# Substitutions in a nanobody designed against a Raf kinase inhibitor-like protein

The target is a bacterial YbhB/YbcL family Raf kinase inhibitor-like protein.

Target sequence: MAFKLFSNAFSEGGWIPELHSCQGADLSPSLEWSGAPPETLSYALILEDPDAPAGTWCHWLLYDLGAKVQGLAQGYKPGSLGTSGTNDFGKPGYGGPCPPKGGPHRYFFKLHALATHTLGLPAGVKRAELLKALQGHVLAEARYMGRFERR

Starting nanobody, numbered sequentially along its chain: QVQLQESGGGLEQAGDSLRLSCAASGLTSRIVVSGWFRQAPGKEREFVAYIYRNIPFTYYTNSVKGRFTISRDNAKNTVYLQMNSLKPEDTAVYYCARSISYGGSPKEEEYDYWGQGTQVTVSS

Predicted complex (target, then binder):
């Protein structure tokens, strides 16, 4: 069984609607997943734009999602489920696409199935600390990609 | 809406230093990039420098590298331009600009909010 992540808001490689961006309400899209390894004890989600001029831009860090969680509803709010890190906008939770004008950027939703119940991290950690904590715990990764362009 | 107010402009002699400030007010929580531009008499407005609010990244036009330093005080929603070793060619109206995009750019069209400008005059 393959570990898969998807969203009902856009197709794989498709365009992320404005609703989920700085040009709209900036709400997180819905996510669903299935097929995680049976040993999975928790999940961590990272949303990032590798195409940003200053290097990979972190849009969402969410960890310690329980093993029975199989998705997230649109409009995620920090404190509702799991533990939120600090994105590169300086906020907990989701910050949507807001790339420079002049071309689409790719937005990768990366979901890690983990062999531990918790990473033992406080709220508010940044991307580098989360990535370091993931080492040695990742059973599988699923990813889903969408594009967004500001004109 | 965000409002930007520059201050600190004035008349200096070549070789002197001057510090400009840009305070932001209003709905500032979405600002990601702040920059400085300048416009000399009879010329188009040109890029000087930008800084990210929440990551340690700055960028300068070549003519000011090593002489000018952009910095920020996020608690005060204020961005600064420290101008050292001033030259007569630095004479211009200096404009503060801010953007909600994380793109960081020398292009004016990437900036969403602009101040009214402050005059810097450097005599030889």
């Amino acid at each position: 069984m393959a570990f898969k992540l998807f969203s009902n808001a856009f197709s794989e490689g498709g365009w992320i609607p404005e609703l989920h961006s700085c040009q709209g309400a900036d709400l997180s899209p819905s996510l669903e997943w299935s097929g995680a390894p049976p040993e999975t004890l928790s999940y961590a989600l990272i949303l990032e734009d590798p195409d940003a001029p200053a290097g990979t831009w972190c849009h969402w860090l969410l960890y310690d999602l329980g093993a029975k969680v199989q998705g997230l509803a649109q409009g995620y709010k920090p404190g509702s489920l799991g533990t939120s890190g600090t994105n590169d906008f300086g906020k907990p939770g989701y910050g949507g696409p807001c790339p420079p004008k002049g071309g689409p950027h790719r937005y990768f939703f990366k979901l890690h199935a983990l062999a531990t119940h918790t990473l033992g991290l406080p709220a508010g950690v940044k991307r580098a600390e989360l990535l370091k904590a993931l080492q040695g715990h990742v059973l599988a990764e699923a990813r889903y990609m969408g594009r967004f362009e500001r004109r | 809406q965000v409002q930007l107010q520059e201050s600190g402009g004035g008349l200096e002699q070549a070789g002197d230093s001057l510090r400009l400030s840009c305070a932001a007010s209003g709905l500032t929580s979405r600002i990601v990039v702040s920059g400085w531009f300048r416009q000399a008499p009879g010329k188009e407005r040109e890029f000087v420098a930008y800084i990210y609010r929440n990551i340690p990244f700055t960028y300068y036009t070549n003519s000011v590298k090593g002489r000018f330093t952009i910095s920020r005080d996020n608690a005060k929603n204020t961005v600064y331009l420290q101008m050292n070793s001033l030259k007569p060619e630095d004479t211009a109206v200096y404009y503060c600009a801010r953007s909600i995009s994380y793109g960081g750019s020398p292009k004016e069209e990437e900036y969403d909010y602009w101040g009214q400008g402050t005059q810097v005059t450097v005599s030889s």

All structures and binding effects described here are computed predictions, and none has been measured.

## Across the three binding loops

What does I100L do in the binder's third binding loop, CDR3?

Result: The mutant is predicted to bind more weakly than the starting design, which remains the current lead. Ile100 rests against target Cys98, whereas Leu100 only grazes it. Both are equally large and hydrophobic, so the position of the branch probably decides the fit.

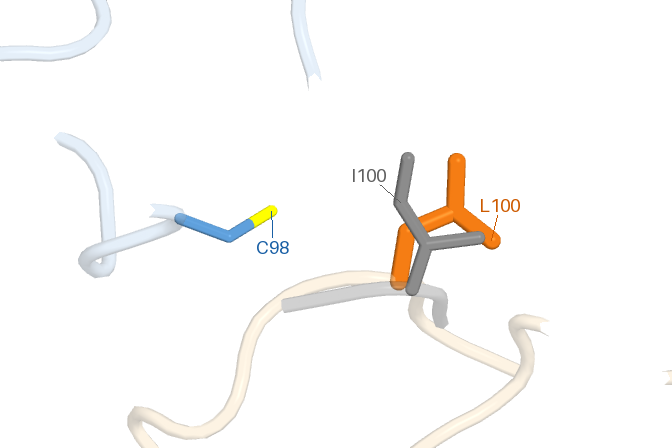
I100L beside target Cys98, with the old side chain gray, the new one orange and the target blue. Each close-up shows one of several predicted models, with close polar atoms joined by dashes; the text follows the consensus of the predictions, so the two can differ.

How does R30K fare in CDR1?

Result: Predicted binding is about the same, and Arg30 stays. Arginine hydrogen-bonds to the backbone of target Cys22, while lysine keeps the charge but finds no lasting partner. That bond appears to contribute little.

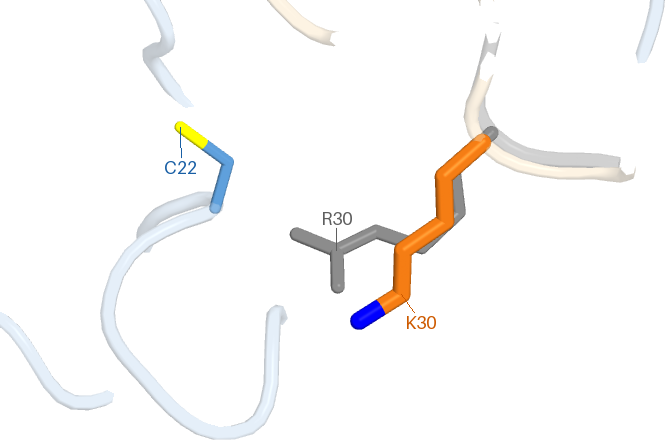
R30K with target Cys22.

What happens when N54F/F57V changes CDR2?

Result: The modelled interaction gets stronger, and this mutant becomes the current lead. Binder Asn54 touched target Phe89 and hydrogen-bonded to its backbone. Phe54 gives up that bond but lies against both Phe89 and Gly90, a surface that plausibly suits a flat, nonpolar ring. Binder Val57 makes lighter contact with target Ala54 than Phe57 did. The two substitutions arrive together, so neither can take the credit alone.

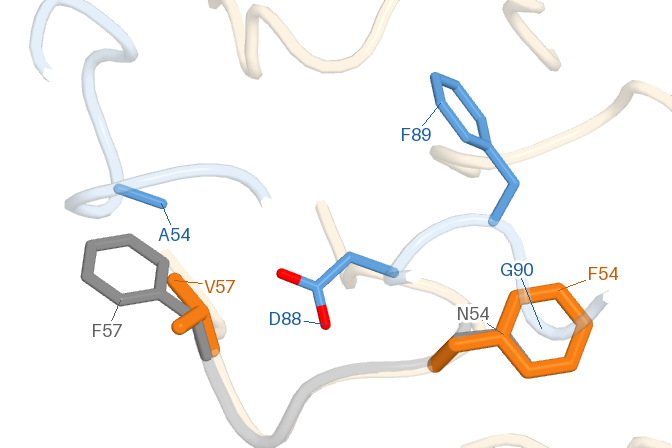
N54F/F57V with target Ala54, Asp88, Phe89 and Gly90.

What is the effect of S29G in CDR1?

Result: The mutant scores level with the current lead and is not carried forward. Ser29 merely brushes target Lys91, and glycine makes no consistent contact, so there seems to be little to lose.

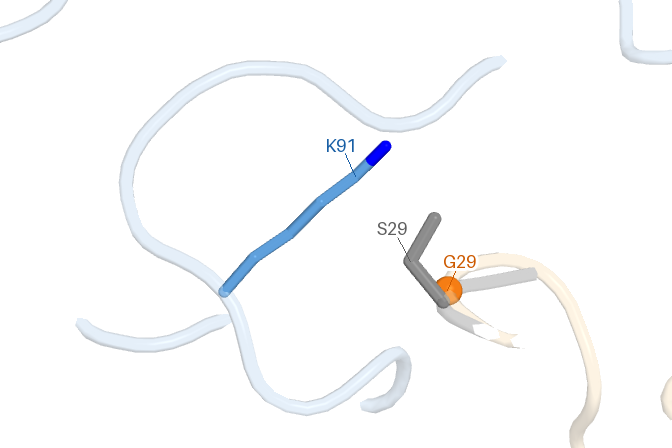
S29G near target Lys91.

## Along CDR3

How does the interface respond to S101Y?

Result: This substitution is predicted to boost binding and joins the current lead. Binder Ser101 hydrogen-bonded to target Arg150 and the backbone of Cys98. Tyr101 instead spreads across target Cys22, Cys98 and Arg150, and binder Tyr102 gains a backbone-to-backbone hydrogen bond with Cys98. An aromatic face suits both sulfur atoms and the flat end of arginine. These gains apparently outweigh the loss of serine's bonds and of two packing contacts, binder Ile100 with target Cys98 and binder Glu110 with target Lys101.

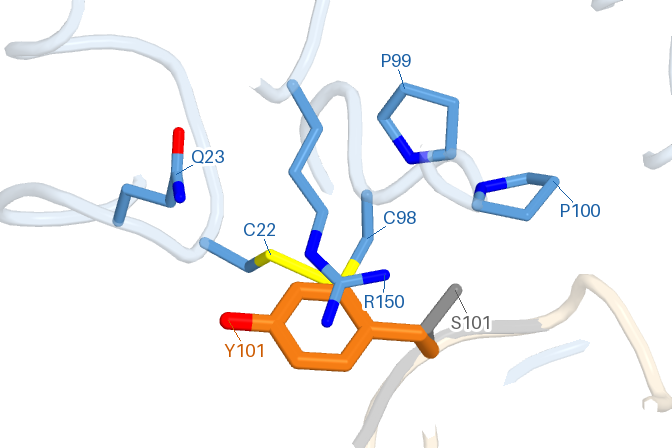
S101Y among target Cys22, Gln23, Cys98, Pro99, Pro100 and Arg150.

What does Y101T/E110Q do?

Result: The mutant is expected to be a much weaker binder, so the current lead stands. Thr101 touches target Pro100 but abandons the surface the tyrosine covered, and binder Tyr102 loses its backbone bond to Cys98. Neutral Gln110 contacts target Lys101 but cannot keep glutamate's salt bridge to Arg150, which pairs with binder Asp112 instead. Either substitution, or both, could be responsible.

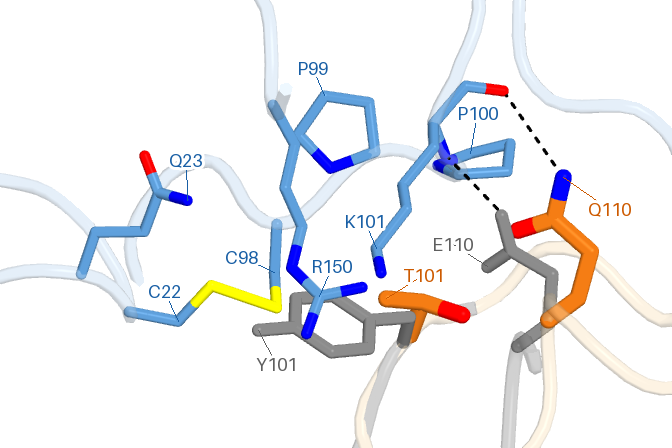
Y101T/E110Q with target Cys22, Cys98, Pro100, Lys101 and Arg150.

And G103T?

Result: It scores above the current lead and takes its place. Like the glycine, Thr103 only skims target Pro53 and Pro100, so its own contacts do not explain the gain. Binder Tyr102, however, now presses against Pro100. Threonine allows fewer backbone shapes than glycine and may steady the loop around its neighbour.

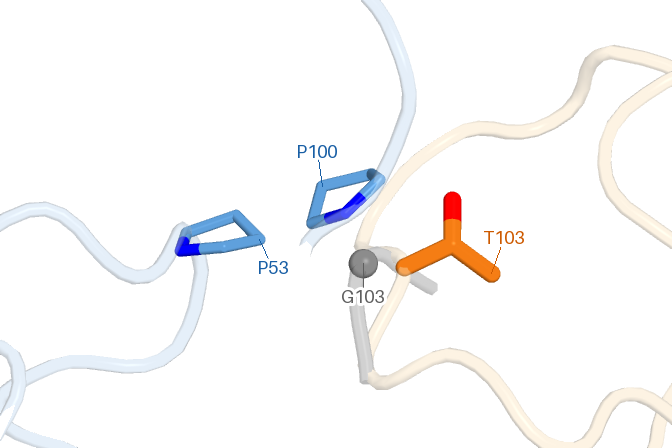
G103T near target Pro53 and Pro100.

## CDR2 and the base of CDR3

What follows from F54G in CDR2?

Result: The modelled interaction gets far weaker, and Phe54 is retained. Glycine preserves the hydrogen bond from the binder's backbone to target Lys126 but has no side chain to cover Phe89 and Gly90. Although binder Arg53 picks up a bond to the Phe89 backbone, binder Val57 loses its contact with target Ala54, and binder Glu110 leaves target Pro100 and Lys101. The ring seems to help seat the whole nanobody, though glycine's flexibility may add to the damage.

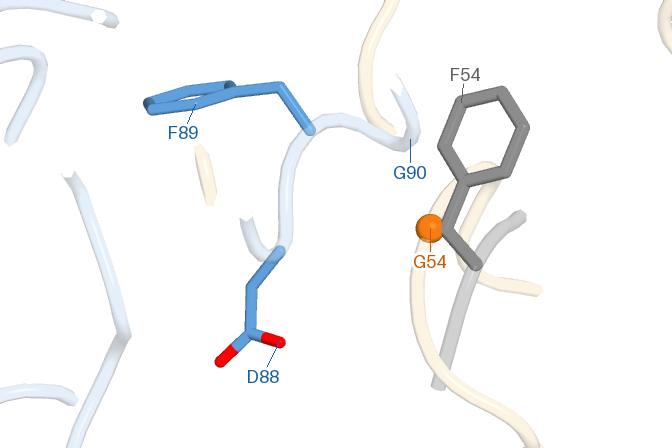
F54G with target Asp88, Phe89 and Gly90.

How does D112Q, at the base of CDR3, compare?

Result: Predicted binding hardly moves, and the current lead keeps Asp112. Neither residue holds a persistent contact with the target. While binder Glu110 is there to pair with target Arg150, this second negative charge appears dispensable.

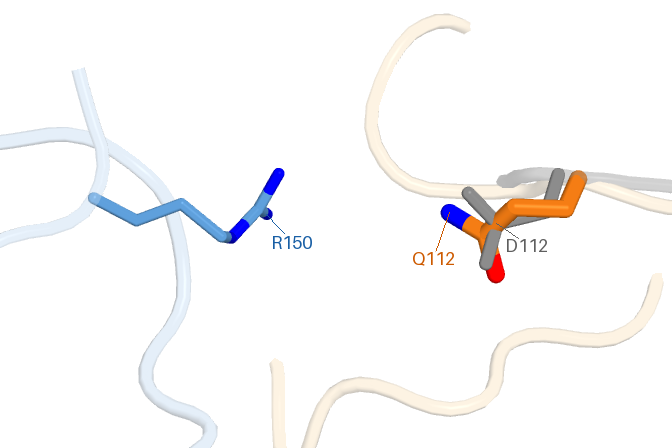
D112Q with target Arg150.

Back in CDR2, what does Y52D do?

Result: It is predicted to diminish binding sharply and is set aside. Binder Tyr52 lies against target Ala54 and Trp57, but with aspartate the nanobody has no reliable modelled position. A short, charged side chain is probably a poor match for this nonpolar patch.

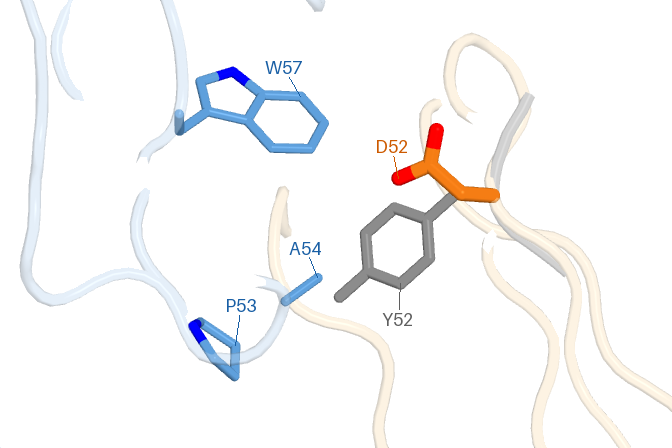
Y52D laid onto the earlier design's pose, with target Pro53, Ala54 and Trp57.

What about Y52W at the same position?

Result: This mutant scores far below the current lead, so Tyr52 stays. No convincing binding arrangement emerges, leaving the cause uncertain. Aromatic character alone is evidently not enough, and the fit against target Ala54 and Trp57 may depend on tyrosine's size and shape.

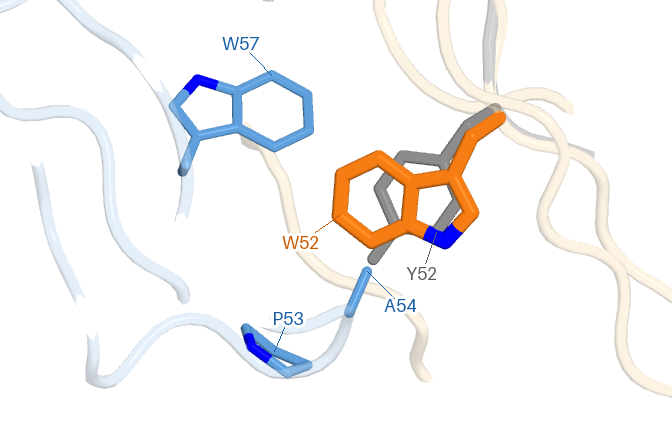
Y52W with target Pro53, Ala54 and Trp57.

## The middle of CDR3 and its surroundings

What is the consequence of Y102T?

Result: A much weaker binder is expected, and the current lead is unchanged. Binder Tyr102 hydrogen-bonds to target Asp49, His59 and Tyr107, in a pocket also lined by Ala52, Trp57, Phe89, Cys98, Pro99 and Pro100. Threonine still touches Trp57, Phe89 and Cys98 and bonds to the Cys98 backbone, but it loses the bonds to all of those polar side chains. It has a hydroxyl, yet is presumably too short to deliver it to them.

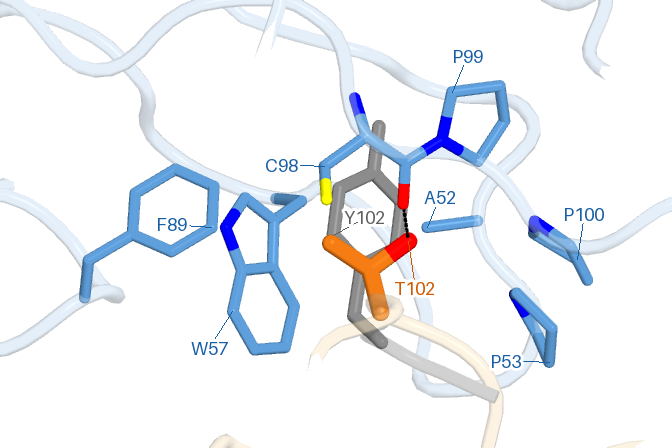
Y102T with target Ala52, Trp57, Phe89, Cys98, Pro99 and Pro100.

How does Y52F/Y102K, spanning CDR2 and CDR3, perform?

Result: The modelled interaction weakens greatly, and neither substitution is adopted. Phe52 removes the hydroxyl from the ring that meets target Ala54 and Trp57, while Lys102 swaps the pocket-filling ring for a flexible, charged chain. The complex cannot be placed with confidence. Lysine is a plausible cause, but this pair cannot show whether Phe52 alone is tolerated.

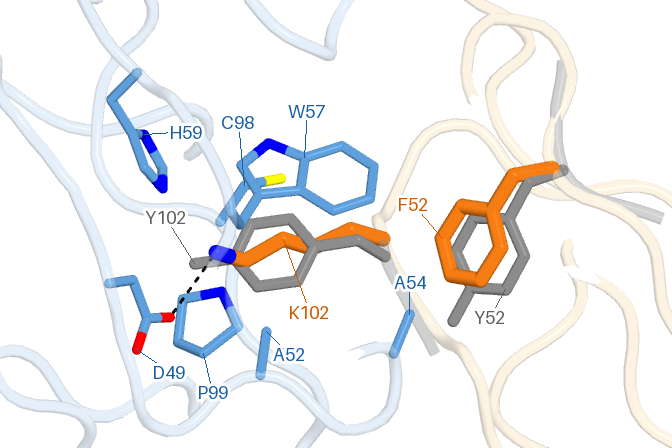
Y52F/Y102K with target Asp49, Ala54, Trp57, His59 and Cys98.

What does Y101I bring?

Result: It scores far below the current lead and is dropped. Binder Tyr101 covers target Cys22, Cys98, Pro99 and Arg150, whereas the isoleucine mutant yields no dependable pose. Hydrophobicity alone seems insufficient. Isoleucine and the earlier threonine both branch next to the backbone, which may fit less well here than serine or tyrosine.

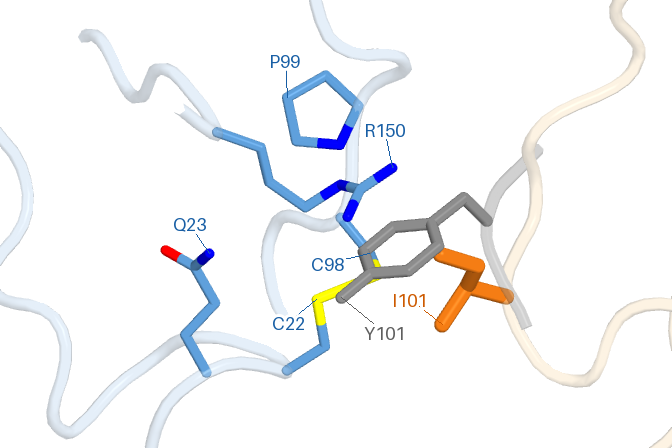
Y101I with target Cys22, Gln23, Cys98, Pro99 and Arg150.

How is Y102W received?

Result: The substitution is predicted to diminish binding severely, so Tyr102 remains. The mutant has no trustworthy placement on the target. Tryptophan is bulkier and lacks the hydroxyl, so it probably cannot reproduce tyrosine's bonds to target Asp49, His59 and Tyr107.

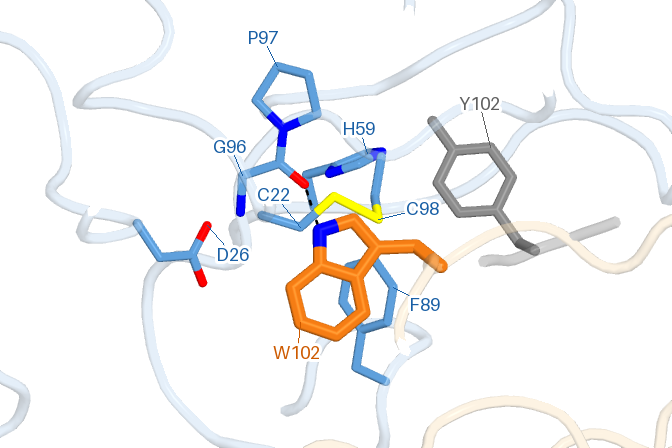
Y102W with target Cys22, Asp26, His59, Phe89 and Cys98.

And Y102M?

Result: This mutant is expected to bind far more weakly and is not kept. Its position on the target is again unresolved. Methionine can adapt to a nonpolar lining but offers neither a ring nor a hydroxyl. Taken together, the variants at binder position 102 suggest that the pocket needs both.

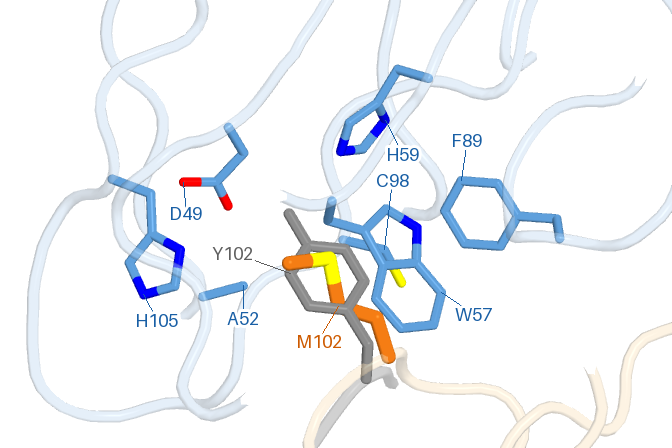
Y102M with target Asp49, Trp57, His59, Phe89 and His105.

What happens with G104K?

Result: The modelled interaction gets much weaker, and the current lead keeps Gly104. Glycine scarcely meets target Pro53, while lysine rests on it and hydrogen-bonds to its backbone. Yet binder Tyr102 loses its backbone bond to target Cys98, and binder Glu110 loses contact with target Pro100. The new contacts seem to come at the cost of the loop's wider fit.

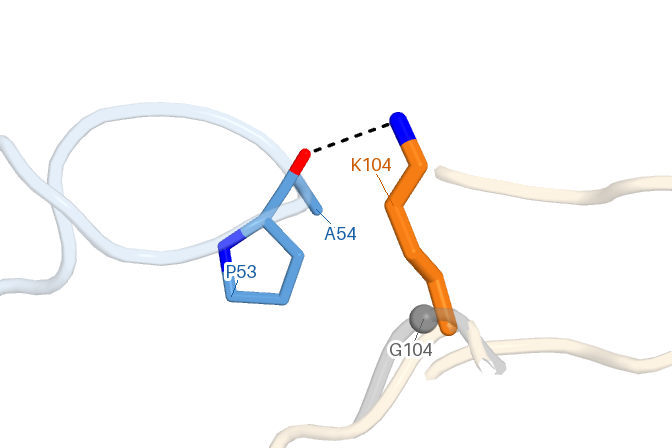
G104K with target Pro53 and Ala54.

## The whole complex

The best design carries N54F/F57V/S101Y/G103T. It is predicted to bind far more strongly than the starting nanobody, and its interface is modelled with confidence.

Final sequence: QVQLQESGGGLEQAGDSLRLSCAASGLTSRIVVSGWFRQAPGKEREFVAYIYRFIPVTYYTNSVKGRFTISRDNAKNTVYLQMNSLKPEDTAVYYCARSIYYTGSPKEEEYDYWGQGTQVTVSS

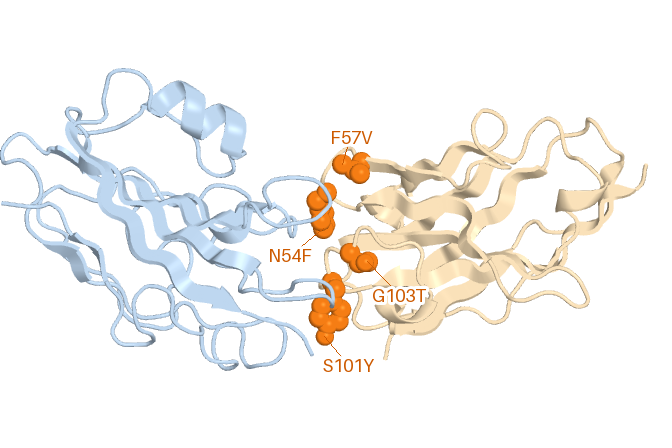
The final complex, with the target pale blue, the binder pale orange and the side chains that differ from the start as orange spheres.

## What this target wants from a binder

The predictions favor a tyrosine at binder position 102, with its ring among target Trp57, Phe89 and Cys98 and its hydroxyl reaching Asp49, His59 and Tyr107. Around it they favor further aromatic residues: Tyr101 over target Cys22, Cys98, Pro99 and Arg150, Tyr52 against target Ala54 and Trp57, and Phe54 on target Phe89 and Gly90.

Binder Val32, Ile55 and Val57 add nonpolar contact, and Glu110 supplies a negative charge for target Arg150, although none is tested alone. In CDR3, threonine is preferred to glycine at 103, and glycine to lysine at 104. Isoleucine beats leucine at 100 in the starting design. Binder positions 29, 30 and 112 appear tolerant of the substitutions tried.

The predictions argue against replacing Tyr102, putting aspartate or tryptophan at 52, stripping the side chain from 54, or placing isoleucine at 101. They also caution against adding a local contact that disturbs how the rest of CDR3 sits on the target.